# Side-chain changes in a nanobody against an archaeal HemS/ChuX protein

The starting design was a nanobody (VHH) modelled against a haemin-degrading HemS/ChuX domain-containing protein from Archaea, with all three CDRs and part of its framework facing the target. Every structure here was predicted, and every statement about binding was inferred from those predictions, not measured.

Target sequence: MLFDLLSDIVKIDDVLLIIKNNVAVSETRSNSLSIRQKEKWITIGDNDGPSHMHINSELITHAEFVEEQKPDLISFSIRFYDQNQERVIGAFFTKMYDLNNHLVVGRKKIYDDLNQKYGSKIKF

Starting nanobody sequence: EVQLVESGGGLVQPGRSLTLSCAASGFESIIDNMGWYRQAPGKQRELVAAIRDGSTFYADSVKGRFTISRDNAKNSIYLQMNSLRPEDTALYYCAARAMVDQLFYWGQGTQVTVSS

Residues are numbered sequentially along each chain, not by an antibody scheme. Binder Asn33 in CDR1 and Ala50, Arg52 and Phe57 in CDR2 gathered around Leu99, in a loop of the target. Binder Phe57 and framework Leu47 lay against target Asn100, and framework Tyr37 hydrogen-bonded to target Asn101.

In CDR3, Arg97 and Phe104 rested on Leu73 in another target loop, while binder Leu103 met target Lys70 and Pro71. Binder Met99 and Val100 reached the target's strands, at Leu16 and Glu27 respectively.

## CDR2 and CDR3 at the target's loops and strands

Changing binder Arg97 to Tyr and Phe104 to Tyr was predicted to diminish binding greatly. Both original side chains had leaned on target Leu73. The variant could not be placed reliably, so its contacts were unknown, and neither change could be blamed alone.

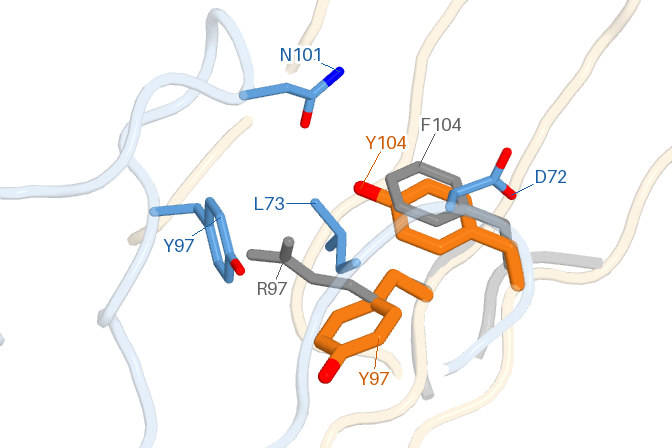
Arg97 to Tyr and Phe104 to Tyr, overlaid on the earlier pose near target Asp72, Leu73, Tyr97 and Asn101, with old side chains gray, new ones orange and target residues blue. Throughout, dashed lines are the polar contacts of just the one model drawn; some don't hold up in repeat predictions, and the text doesn't count them.

With binder Phe57 changed to Asn and Met99 to Gly, predicted binding was weaker than for the start. The changes removed hydrophobic side chains from target Leu99 and Asn100 on one side and Leu16 on the other. No dependable pose emerged to show which loss mattered.

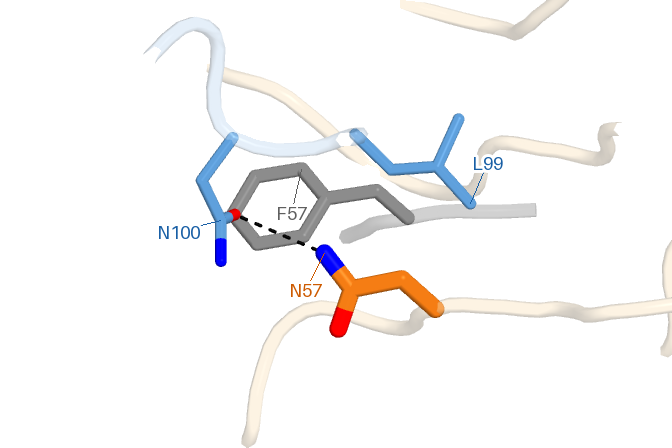
Phe57 to Asn, beside target Leu99 and Asn100.

Pairing Phe57 to Asp with Phe104 to Asn in the binder was predicted to be highly damaging. Aromatic rings that had covered target Leu99 and Leu73 gave way to short polar groups. These probably made poor partners for leucine, although the variant's placement was uncertain.

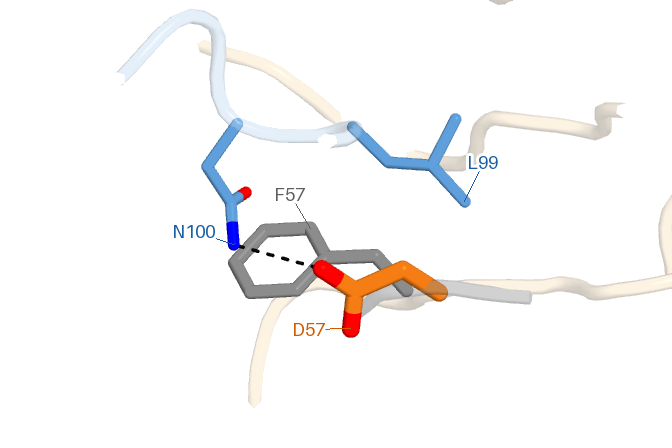
Phe57 to Asp, beside target Leu99 and Asn100.

On its own, binder Met99 to Ser was predicted to boost binding greatly, and this variant became the best design so far. Methionine had touched target Leu16, whereas serine sat against target Thr94. Binder Ile30 now reached Leu16, and binder Arg97 gained hydrogen bonds to the backbone of target Tyr97 and Asp98. The smaller side chain may have let the surrounding loops settle closer.

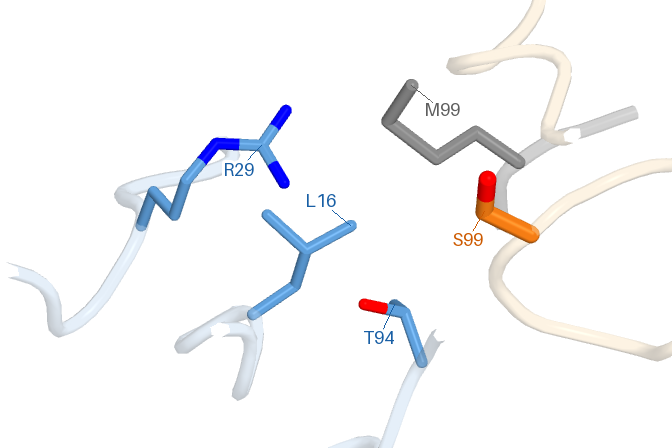
Met99 to Ser, among target Leu16, Arg29 and Thr94.

With Ser99 carried forward, changing binder Phe104 to Val made predicted binding much weaker. The ring had spanned target Asp72 and Leu73, but valine reached only Asp72. Binder Gln102 also lost touch with target Ile74, and binder Leu103 with target Lys70, suggesting that the ring helped seat this stretch of CDR3.

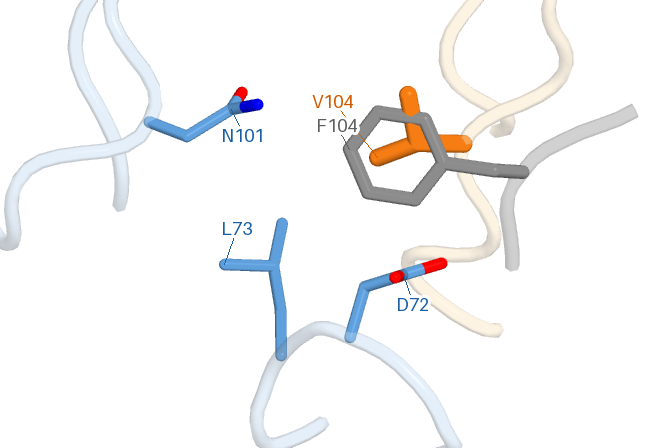
Phe104 to Val, near target Asp72, Leu73 and Asn101.

Binder Phe104 to Tyr was predicted to be severely damaging relative to the best design so far. No reliable pose showed what became of the contacts with target Asp72 and Leu73. Since tyrosine adds only a hydroxyl, the site may have been sensitive to extra length or polarity at the ring's tip.

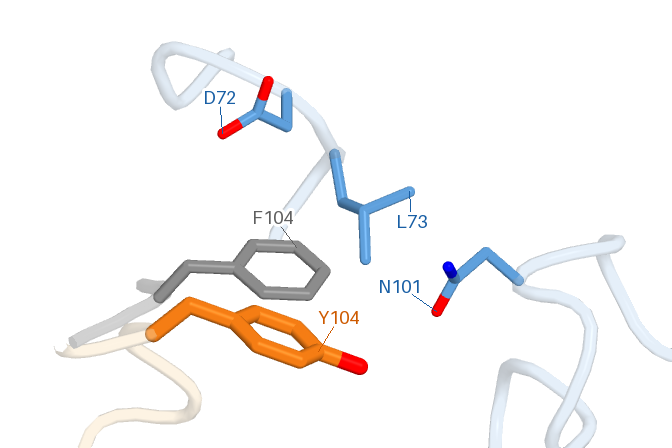
Phe104 to Tyr, overlaid on the earlier pose near target Asp72, Leu73 and Asn101.

## Around target Leu99

In CDR2, Ser55 to Arg was predicted to diminish binding sharply. Serine had only grazed target Leu99, and the variant had no trustworthy placement. A long, charged side chain may have been hard to accommodate at this edge of the interface.

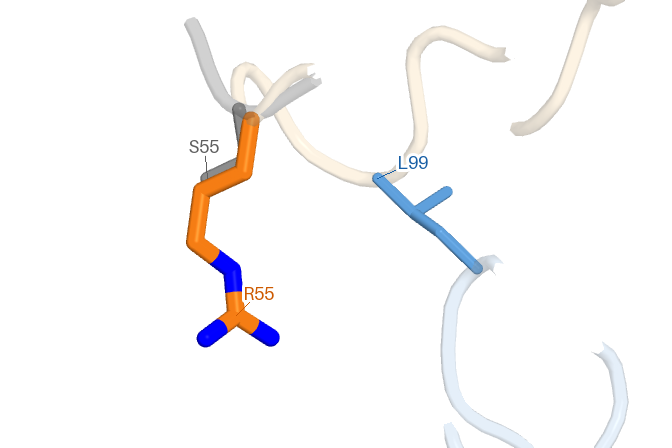
Ser55 to Arg, overlaid on the earlier pose beside target Leu99.

When Asn33 in CDR1 was changed to Glu, predicted binding was far weaker. Both side chains touched target Leu99. New hydrogen bonds joined binder Ser99 to target Glu27 and the backbone of binder Asp101 to target Lys70. However, binder Ile30 left target Leu16, and binder Arg97 lost its bonds to the backbone of target Tyr97 and Asp98. A carboxylate beside the leucine may have shifted the fit at a cost the new bonds did not repay.

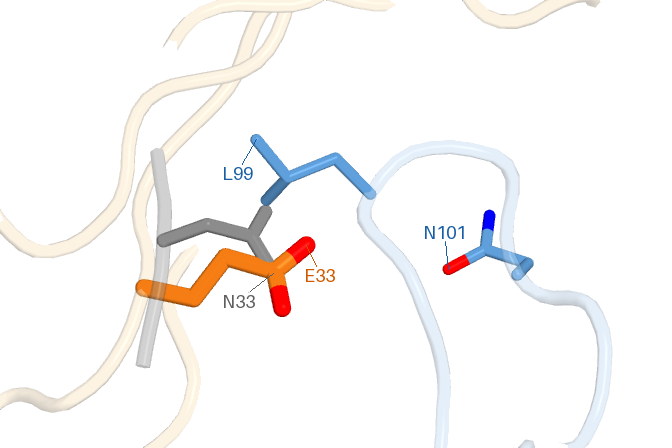
Asn33 to Glu, near target Leu99 and Asn101.

A variant combining binder Phe57 to Asn with Phe104 to Met was predicted to bind much more weakly than the best design so far. It lacked the rings that had met target Leu99 and Asn100 in one loop and Asp72 and Leu73 in the other. Its pose was unresolved, and the two effects could not be separated.

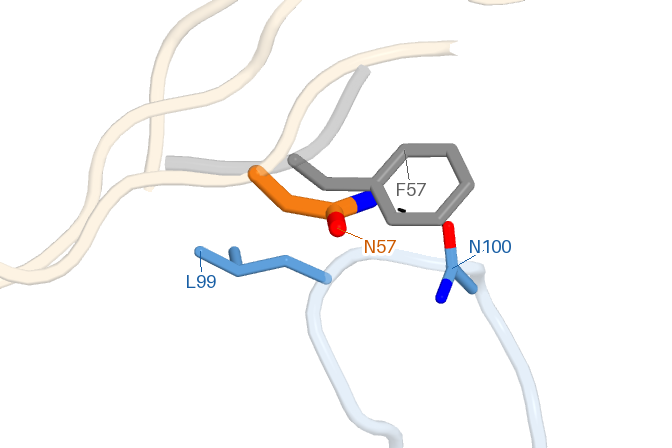
Phe57 to Asn, shown with target Leu99 and Asn100.

## CDR3 and CDR1 along the target's strands

Together, Val100 to Tyr and Gln102 to Asn in CDR3 were predicted to be advantageous, and both were carried forward. Like valine, tyrosine lay against target Ile18 and Phe92, a hydrophobic patch plausibly suited to a ring, though the position's backbone hydrogen bond to target Ser75 disappeared. Binder Asn102 stayed against target Leu73 and Tyr97, left Ser75 and hydrogen-bonded to the backbone of Ile74. Elsewhere, binder Asp101 gained a salt bridge with target Lys70, and the backbone of binder Ile30 bonded to target Glu27. Neither change was tested alone.

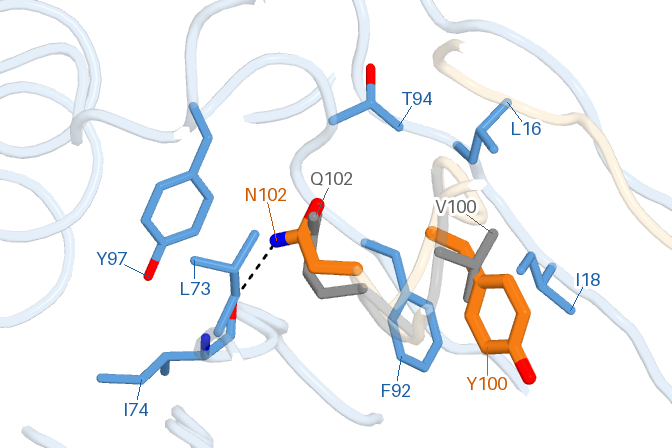
Val100 to Tyr and Gln102 to Asn, among target Ile18, Leu73, Ile74, Phe92 and Tyr97.

In this background, binder Ser99 to Phe made predicted binding much weaker. Serine had fitted against target Thr94, whereas the variant could not be positioned with confidence. Crowding by the ring was a plausible cause, consistent with the earlier preference for serine over methionine.

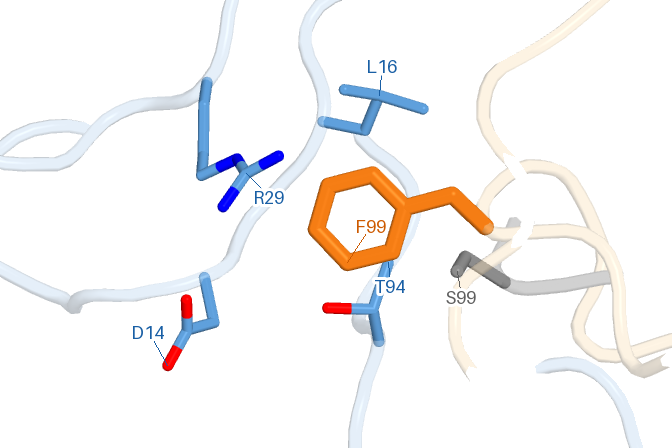
Ser99 to Phe, near target Asp14, Leu16, Arg29 and Thr94.

Changing Glu28 to Thr and Ile30 to Ser in CDR1 was predicted to boost binding, giving a new best design so far. Binder position 30 gave up target Leu16 but kept its backbone hydrogen bond to target Glu27 and added a bond from the serine hydroxyl, a natural partner for a carboxylate. Binder position 28 made no persistent contact before or after, although a contribution from it could not be excluded.

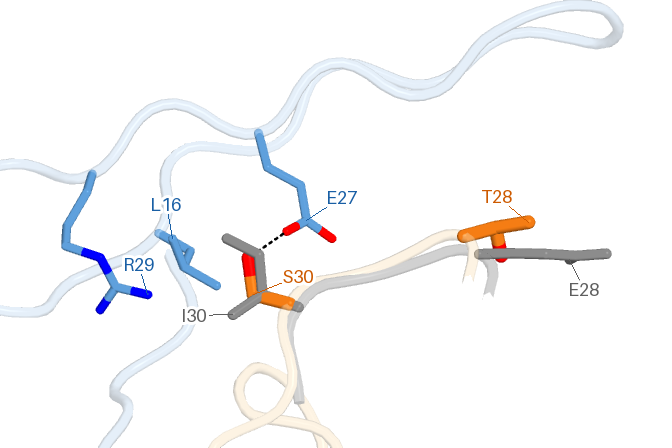
Glu28 to Thr and Ile30 to Ser, with target Leu16, Glu27 and Arg29.

## Across the CDR surface

Binder Ser55 to Met was predicted to be very damaging. Methionine lay against target Leu99, which serine had merely brushed, but the nanobody adopted a different pose. As with arginine, a longer side chain here may have been incompatible with the existing arrangement.

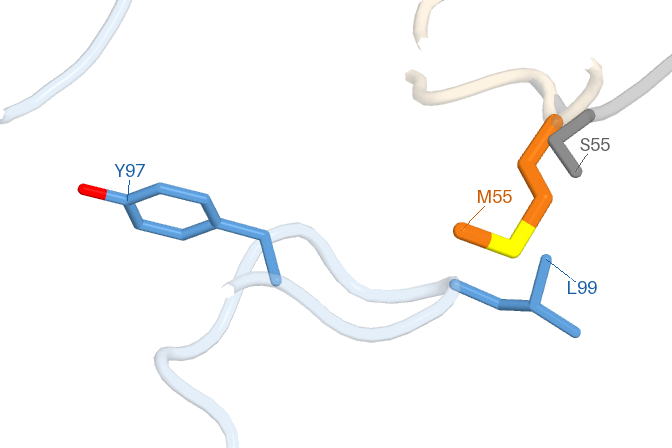
Ser55 to Met near target Tyr97 and Leu99, with the earlier binder overlaid on the new pose.

With binder Phe57 changed to Tyr and Ser99 to Arg, predicted binding was weaker. Tyrosine preserved the contacts with target Leu99 and Asn100 and added a hydrogen bond to the latter, while arginine reached target Leu16 as well as Thr94. Binder Ser30, however, lost its backbone bond to target Glu27, perhaps because the bulky arginine displaced CDR1.

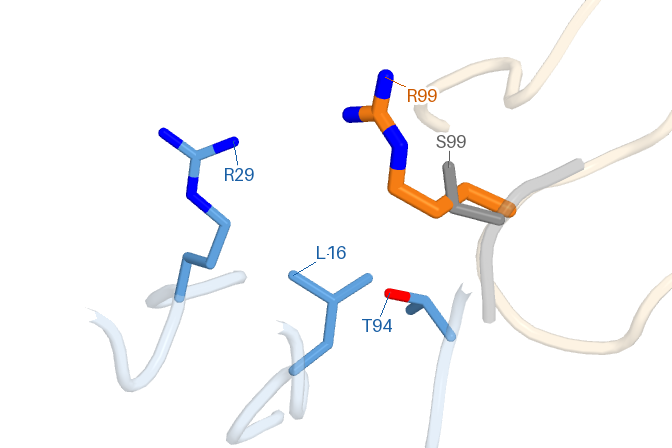
Ser99 to Arg, among target Leu16, Arg29 and Thr94.

The combination of binder Ser30 to Thr and Leu103 to Trp was predicted to diminish binding greatly. Threonine retained the hydrogen bonds to target Glu27, and tryptophan touched target Pro71 as leucine had. The contacts did not explain the decline.

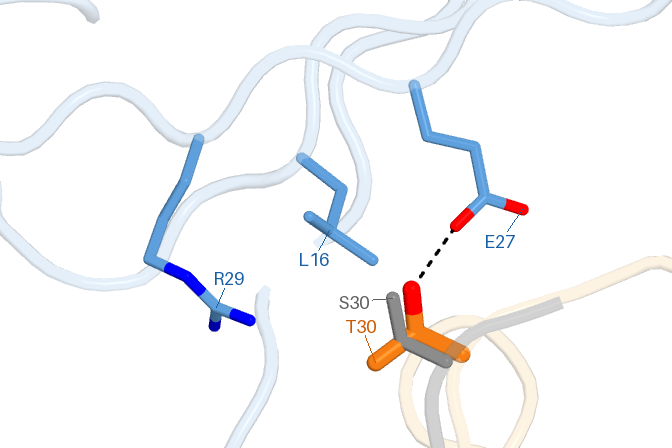
Ser30 to Thr, near target Leu16, Glu27 and Arg29.

Changing binder Ser55 to Asp and Ser99 to Ile left predicted binding far weaker. Aspartate still only skimmed target Leu99, and isoleucine touched target Leu16 in addition to Thr94. Gains elsewhere included a salt bridge from binder Asp53 to target Lys95 and a hydrogen bond from binder Ser29 to target Glu27. Yet binder Arg97 lost its bonds to target Asn101 and the Tyr97 backbone, and binder Asp101 no longer nestled against target Lys70. The disturbance of CDR3 may have outweighed the gains.

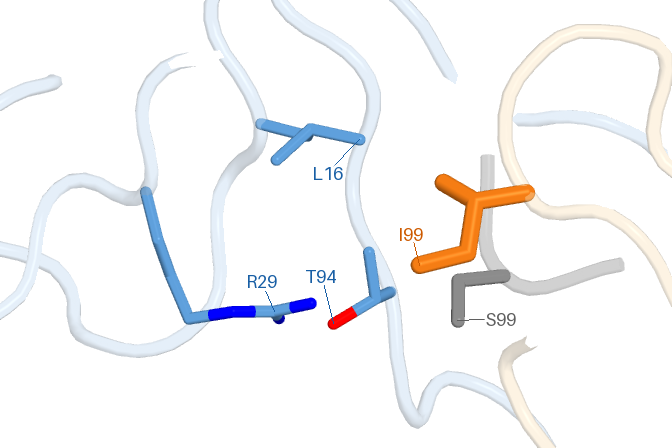
Ser99 to Ile, among target Leu16, Arg29 and Thr94.

Arg52 to Tyr in CDR2 was predicted to be highly damaging. Arginine had lain along target Lys95 and Leu99 while hydrogen-bonding to the backbone of target Tyr97. A rigid ring probably could not fill both roles, though no reliable pose was available to show this.

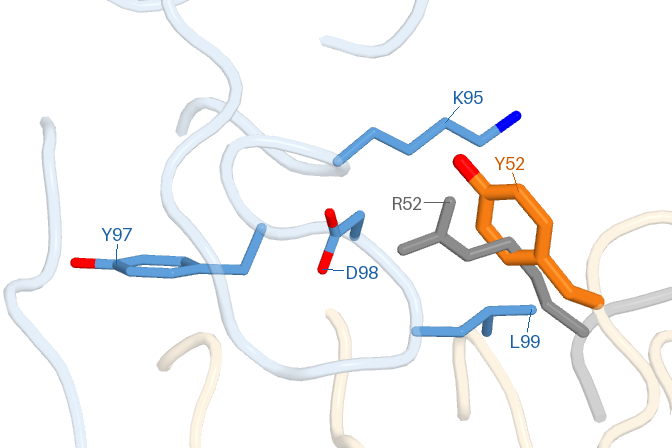
Arg52 to Tyr, beside target Lys95, Tyr97, Asp98 and Leu99.

For binder Ser30 to His with Ser99 to Tyr, predicted binding was much weaker. Histidine scarcely reached target Glu27 and lost the hydrogen bonds to it, while tyrosine spread over target Leu16 and Thr94. The lost bonds, the added bulk or both could have been responsible.

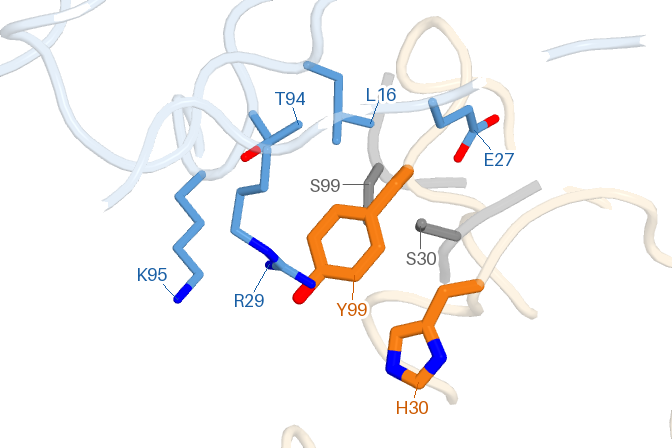
Ser30 to His and Ser99 to Tyr, among target Leu16, Glu27, Arg29, Thr94 and Lys95.

Binder Ser30 to Thr together with Phe104 to Tyr was predicted to diminish binding. Threonine kept the bonds to target Glu27, and tyrosine stayed on target Asp72 and Leu73 while adding a hydrogen bond to target Asn101. These contacts offered no clear cause, but the direction matched that of Phe104 to Tyr alone.

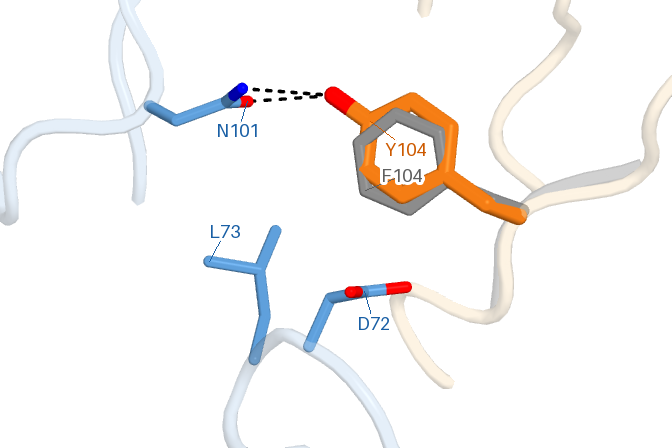
Phe104 to Tyr, near target Asp72, Leu73 and Asn101.

## The whole interface

The best design overall carried Glu28 to Thr, Ile30 to Ser, Met99 to Ser, Val100 to Tyr and Gln102 to Asn. Its predicted binding was much stronger than that of the start, and its interface was modelled with confidence.

Final nanobody sequence: EVQLVESGGGLVQPGRSLTLSCAASGFTSSIDNMGWYRQAPGKQRELVAAIRDGSTFYADSVKGRFTISRDNAKNSIYLQMNSLRPEDTALYYCAARASYDNLFYWGQGTQVTVSS

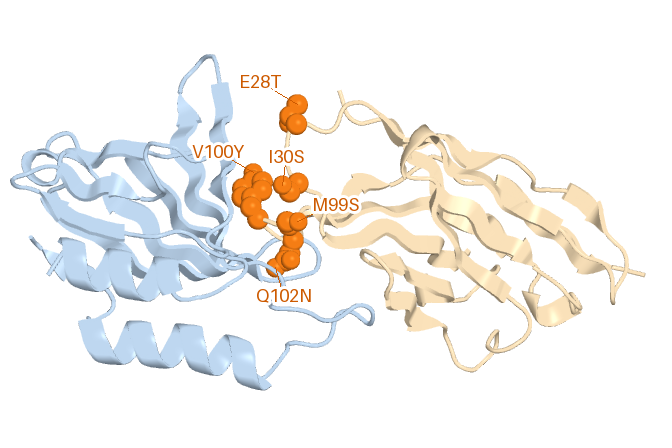
The final complex, with the target pale blue, the binder pale orange and side chains that differ from the start as orange spheres.

The predictions favored a binder that held both target loops, with phenylalanine at binder position 57 against target Leu99 and at binder position 104 against target Leu73. The evidence was firmer for 104, since 57 was never changed alone. They also favored neutral Asn33 in the binder beside target Leu99, and an arrangement in which binder Arg52 and Arg97 hydrogen-bonded to that loop's backbone.

Along the strands, the clearest preference was for a small serine at binder position 99, next to target Thr94. Paired changes supported binder Ser30 as a partner for target Glu27, an aromatic binder Tyr100 over target Ile18 and Phe92, and binder Asn102 at the backbone of target Ile74.

In the binder, the predictions argued against bulk at position 99, long side chains at 55, glutamate at 33, tyrosine at 52 and every tested replacement of Phe104. Several variants gained hydrogen bonds or a salt bridge yet had weaker predicted binding, so an added contact was not by itself a sign of a better design.